Minibinder variants against a DUF2493 domain-containing protein

The target is a bacterial DUF2493 domain-containing protein, or possibly one domain of it.

Target sequence: MMHIIIAGSRNFNDYSVVEKEMMNYIGKFIGKLEIEIISGGATGVDALGERFAREHNLPLRIVPADWKTYGRSAGPRRNEQMARMAGTLVAFWDGKSRGTKNMIKMAWKHGLIVKVVNV

Starting binder sequence: EGMTEEEFLEFAREAYEELKKRYPNATARLEFFPDGNLKFIIFKRDDETGELTLRFEMDIPKDR

The two are predicted to dock like this:
């Protein structure tokens, strides 16, 4: 089972980029390996990753941040939760989003394969 | 708009330093692709077999 986090900028909404990059990366394995998409449930890339999962009939797991309980630390906590359950991160990153950089750092910390798409 | 060249170089260096902590024999290189894209890639080198396994990759903006 491949568990893949799709994460990135909350302001990025171009699905065609996510579709292209994900199909280039895993398209040949769809229908041949079990693949689960993991999303943080935010806007932007997270939502596009959820769409990718739905359009390709892939299992989807949404890991939302608990803002009520943890406030500003909710995002980083959620990112580490995702890193602990996945083997790969595909990040669509503008080089500036702090949340996306945190997700990348959590992926490094937990030994994931990391692919960064510069958007 | 994506990363500037300077932002990319700083982050690539950071990525390499972080992966070297986990994989002391990590190897970084640049690879060209047919669409003109250049990618920065870091491999883990297996201590016994010498096999390279991809652990990190990142697109570089098209300016070439």
């Amino acid at each position: 089972m491949m568990h893949i986090i799709i994460a990135g900028s909350r302001n990025f909404n171009d699905y065609s980029v996510v579709e292209k990059e994900m199909m280039n990366y895993i398209g040949k394995f769809i229908g041949k390996l079990e693949i689960e998409i993991i999303s943080g449930g935010a806007t932007g890339v997270d939502a596009l990753g959820e769409r990718f999962a739905r359009e390709h009939n892939l299992p989807l797991r949404i890991v939302p941040a608990d803002w009520k309980t943890y406030g500003r630390s909710a995002g980083p906590r959620r990112n580490e939760q995702m890193a602990r359950m996945a083997g790969t991160l595909v990040a669509f990153w503008d080089g500036k989003s702090r949340g996306t950089k945190n997700m990348i750092k959590m992926a490094w910390k937990h030994g994931l394969i990391v692919k960064v798409v510069n958007v | 708009e994506g990363m500037t060249e300077e932002e990319f170089l700083e982050f690539a260096r950071e990525a390499y330093e972080e992966l070297k902590k986990r994989y002391p024999n990590a190897t970084a290189r640049l690879e060209f692709f047919p669409d003109g894209n250049l990618k920065f890639i870091i491999f883990k080198r297996d201590d016994e077999t010498g096999e390279l396994t991809l652990r990190f990759e990142m697109d570089i903006p098209k300016d070439r």

All structures and binding outcomes here come from computation, and none has been measured.

Does E to D at position 57 of the binder increase, decrease or preserve predicted binding? It decreases it greatly, so the starting design remains the current lead. E57, in the binder's third strand, makes backbone hydrogen bonds with target V114 and V116, while its side chain lies against target K115 and forms a salt bridge with it. The D57 candidate has no reliably modelled complex. Aspartate keeps the charge but is one carbon shorter, which suggests that reach matters.

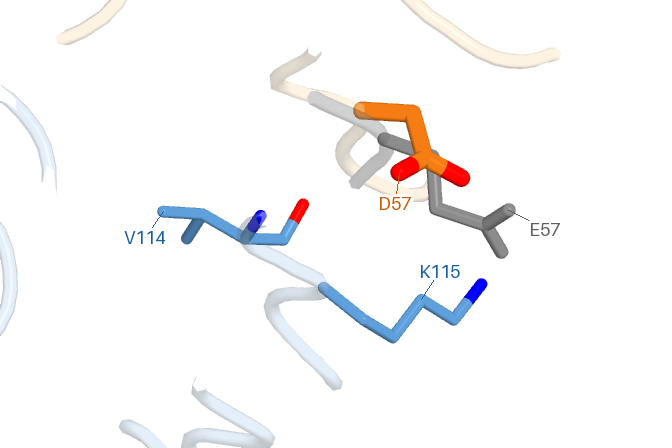
E to D at binder position 57, with the old side chain in gray, the new one in orange, and target V114 and K115 in blue. Dashes in these pictures mark polar contacts in a single prediction; only those that persist from model to model count as bonds in the text.

Is F to I at position 56 a replacement I'd regret ordering? Probably; predicted binding gets much worse, and F56 stays. This third-strand ring rests against target W108, V114 and V116, whereas with isoleucine the binder's placement becomes uncertain. A smaller, branched side chain may be unable to cover that hydrophobic patch.

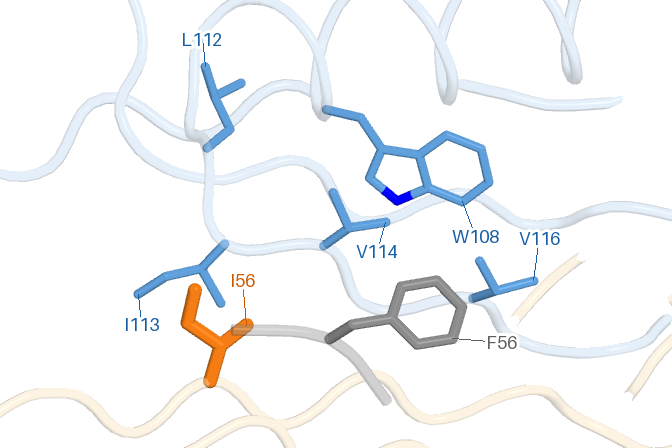
F to I at position 56, overlaid on the earlier pose, with target W108, V114 and V116.

Is F to L at position 11 predicted to improve on the current lead? No, it is a step backward and is dropped. From the binder's first helix, F11 touches target W93, K101, I104 and W108, and leucine keeps all but K101. Binder E14 also loses its salt bridge to target K105. New contacts from binder E7 to target G95 and from binder E14 to target W108 apparently do not compensate.

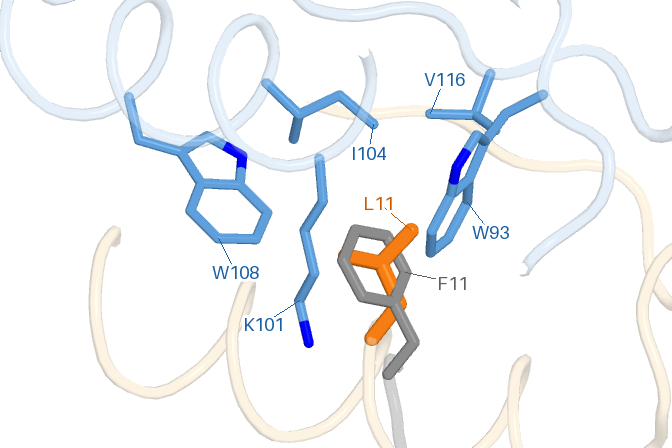
F to L at position 11, with target W93, K101, I104, W108 and V116.

Does P to R at position 61 raise predicted binding, lower it or leave it unchanged? It raises it greatly, and this candidate becomes the current lead. The proline, in the binder's C-terminal loop, only grazes target N118, while arginine forms a salt bridge with E21 on a target helix. The charge pair may explain the gain, though removing proline could also free the loop to settle differently.

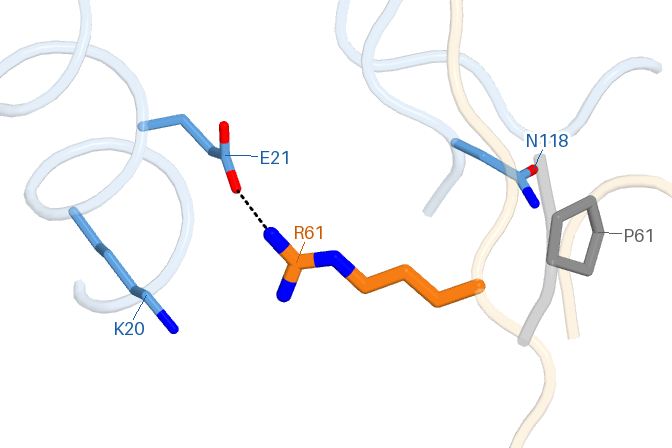
P to R at position 61, with target K20, E21 and N118.

Would I regret ordering E to K at position 51? Probably; modelled binding gets worse, so E51 is retained. Neither residue holds a lasting contact with the target from this third-strand position. Elsewhere, binder R22 stops resting against target G111, but the contacts do not show how the charge reversal would cause that.

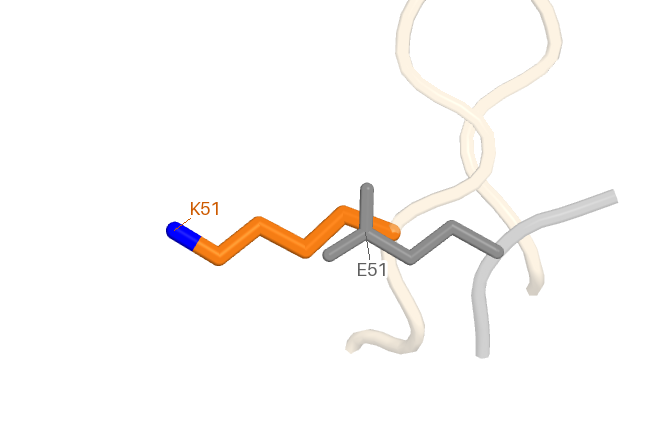
E to K at position 51, with the old binder overlaid on the new pose and no target residue near enough to draw.

Should A to M at position 15 be expected to improve on the current lead? No, it is a large step backward, and alanine stays. Both side chains touch target W108 from the first helix. With methionine, binder I42 also reaches W108 and binder E18 pairs with target K105, but binder F11 loses W108 and binder R22 no longer lies against target G111. The extra bulk seems to disturb a close fit around the tryptophan.

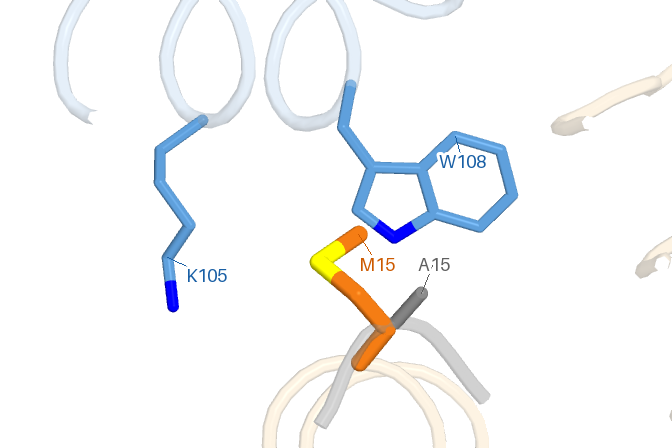
A to M at position 15, with target K105 and W108.

With R to L at position 55, is predicted binding increased, decreased or unchanged? It is decreased, and the replacement is set aside. Both residues pair with target V114 through the third strand's backbone, but only arginine also donates a hydrogen bond to the backbone of target G111. Leucine's side chain has no donor, which plausibly accounts for the loss.

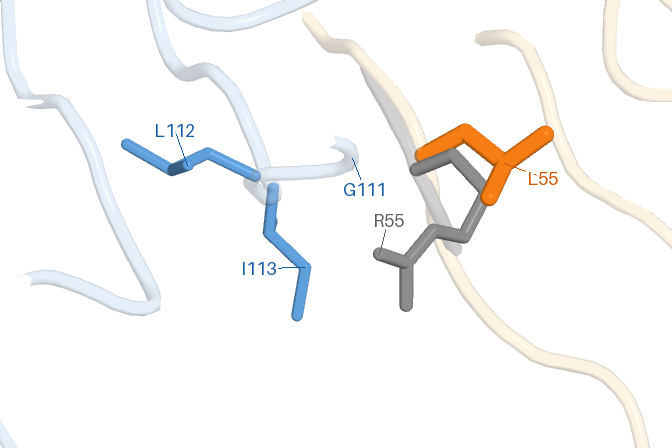
R to L at position 55, with target G111, L112 and I113.

Is M to W at position 3 an order I'd regret? Probably; computed binding gets far worse, so M3 remains. In the binder's N-terminal loop, methionine nestles against target G95 and N118, and its backbone hydrogen-bonds to N118. The tryptophan candidate cannot be placed on the target with confidence. Its rigid double ring may be too large for a spot that suits a slender, flexible chain.

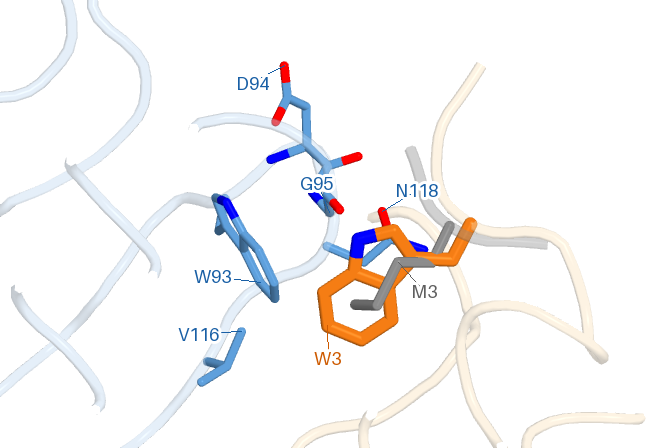
M to W at position 3, with target W93, G95 and N118.

Does E to I at position 1 give a better predicted binder than the current lead? Yes, it is an improvement, and I1 is carried forward with R61. At the binder's very tip, both glutamate and isoleucine merely brush target V119, so the contacts leave the gain unexplained.

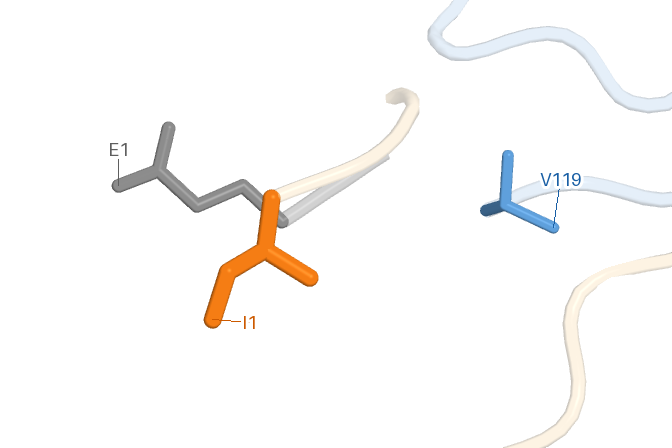
E to I at position 1, with target V119.

Does E to Q at position 57 strengthen, weaken or preserve modelled binding? It weakens it greatly, and E57 stays. Glutamine keeps the backbone bonds to target V114 and V116 but loses both the salt bridge and the packing with target K115. Binder R64 also lets go of target V117 and N118. Since glutamine has the length without the charge, and aspartate the charge without the length, the position appears to need both.

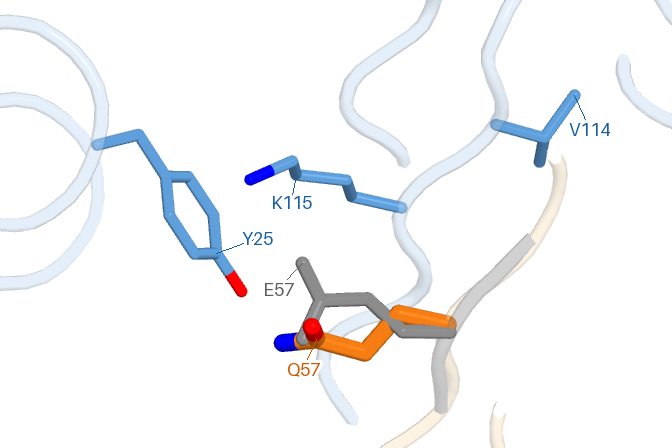
E to Q at position 57, with target Y25, V114 and K115.

Would ordering F to I at position 11 be cause for regret? Probably; predicted binding falls sharply, and the current lead stands. F11 sits among target W93, K101, I104 and W108, while isoleucine yields no dependable bound arrangement. With leucine also losing ground, this surface seems to prefer a broad aromatic ring. Isoleucine's branching near the backbone may additionally suit the helix poorly.

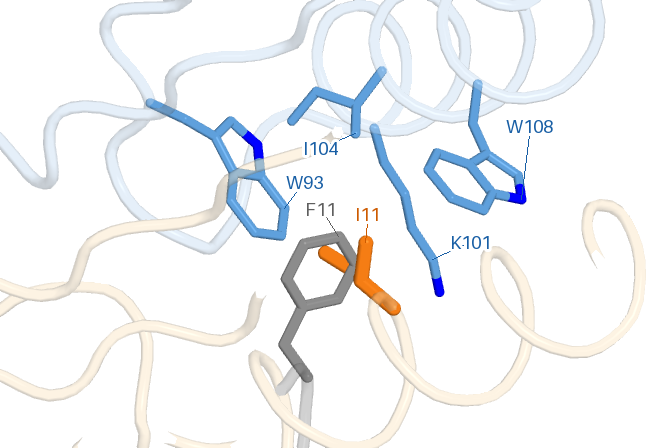
F to I at position 11, with target W93, K101, I104 and W108.

Is R to E at position 64 predicted to be an advance on the current lead? No, it is a major setback and is not kept. In the current lead, R64 ends the binder's C-terminal loop, forming a salt bridge with target E21, lying against target V117 and hydrogen-bonding to the backbone of target N118. Glutamate sustains none of these contacts, and its negative charge may be repelled by E21.

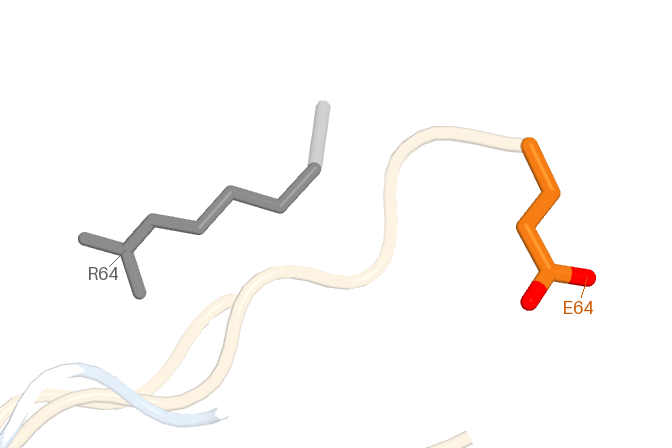
R to E at position 64, with the old binder overlaid on the new pose and no target residue near enough to draw.

Does predicted binding rise, fall or hold steady with F to R at position 32? It rises, and R32 joins I1 and R61 in the current lead. Neither side chain engages the target consistently from this site in the binder's first strand. An effect on the binder's own fold or overall charge is possible, but the contacts offer no explanation.

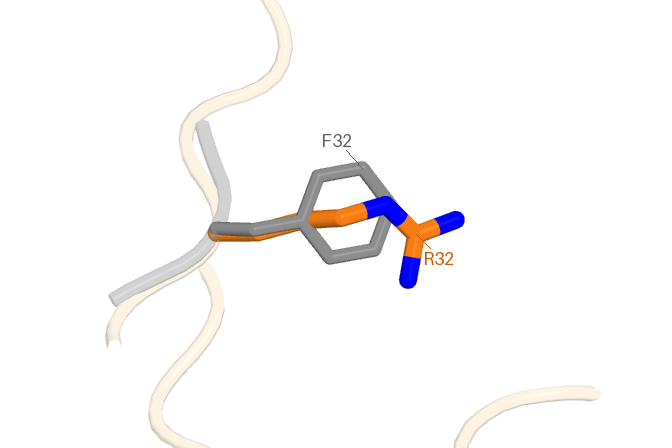
F to R at position 32, with no target residue near enough to draw.

Is K to R at position 39 something I'd regret ordering? Not really; predicted binding is about the same, and the current lead keeps K39. This second-strand position stays positive and has no persistent target contact in either version. Binder E57 loses its packing against target K115 but keeps the salt bridge, apparently at little cost.

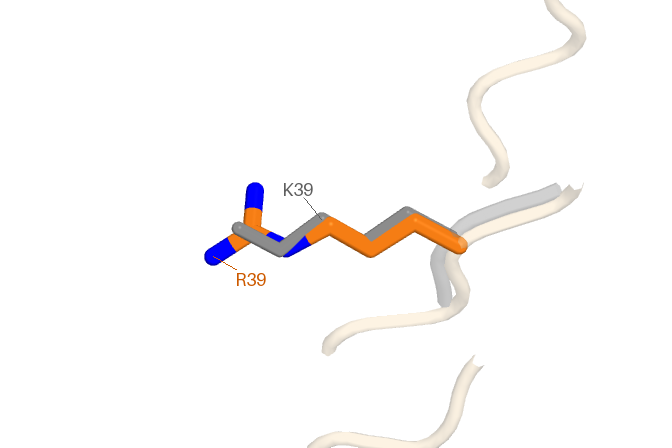
K to R at position 39, with no target residue near enough to draw.

Is R to H at position 64 expected to outdo the current lead? No, it is a step backward, so R64 stays. Histidine gives up the tail's hold on target E21, V117 and N118, although binder M3 gains a contact with target W93. Histidine is shorter and mostly uncharged, so this result and the glutamate one both suggest a need for a long, positive side chain.

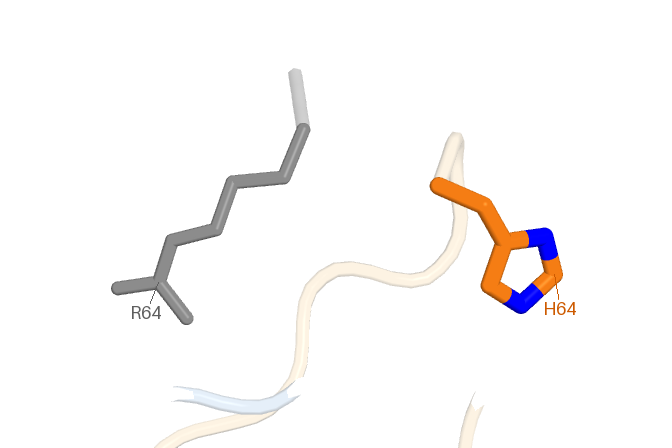
R to H at position 64, with the old binder overlaid on the new pose and no target residue near enough to draw.

Does M to H at position 3 leave computed binding higher, lower or unchanged? It leaves it much lower, and methionine is retained. Histidine loses the loop's contacts with target G95 and N118. Binder G2 and E7 also lose their bonds to target K96, and binder E14 its salt bridge to target K101, while binder F8 now meets target W93, G95 and N118. As with tryptophan, a rigid ring seems a poor substitute for flexible, nonpolar methionine.

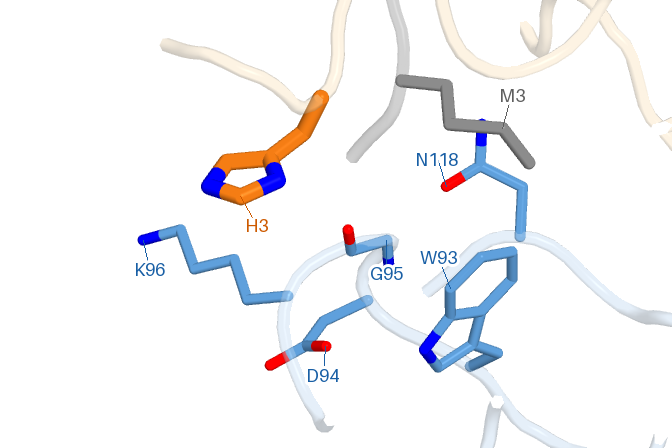
M to H at position 3, with target W93, G95, K96 and N118.

The best design overall combines E to I at position 1, F to R at position 32 and P to R at position 61. It is predicted to bind far better than the start, with a confidently modelled interface.

Final binder sequence: IGMTEEEFLEFAREAYEELKKRYPNATARLERFPDGNLKFIIFKRDDETGELTLRFEMDIRKDR

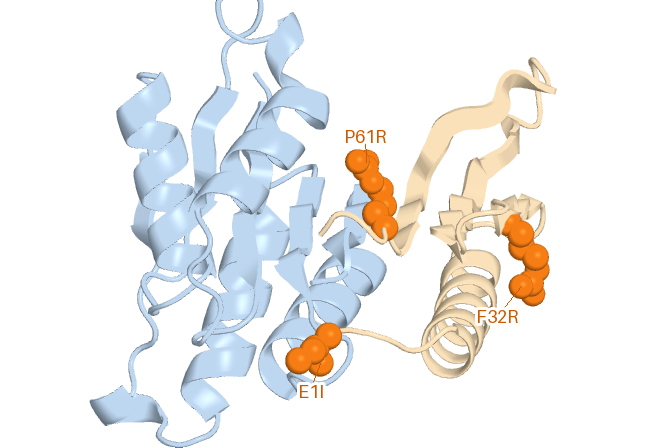
The whole final complex, with the target in pale blue, the binder in pale orange and side chains that differ from the start as orange spheres.

The predictions favor a binder whose third strand pairs with target V114 and V116 through the backbone of positions 55, 57 and 59. Along that strand, they favor arginine at 55 to reach target G111, an aromatic ring at 56 against target W108, and glutamate at 57 for target K115. In the first helix, they favor phenylalanine at 11 on the patch around target W93 and W108, with a small residue at 15. Binder E7 and E14 add salt bridges to target lysines, though neither is varied here.

At the binder's ends, the predictions favor flexible methionine at 3 and arginine at 61 and 64. In the final model, R64 holds target E21 while R61 lies near the like-charged target K20, so the benefit of R61 may not rest on its own salt bridge. Binder I1, R32 and E51 are preferred for reasons the contacts leave unclear. The changes predicted to hurt, and so best avoided, are trading the rings at 11 and 56 for branched chains, adding bulk at 15, putting a ring at 3, shortening or neutralizing E57, reversing the charge at 51, and giving up arginine at 55 or 64.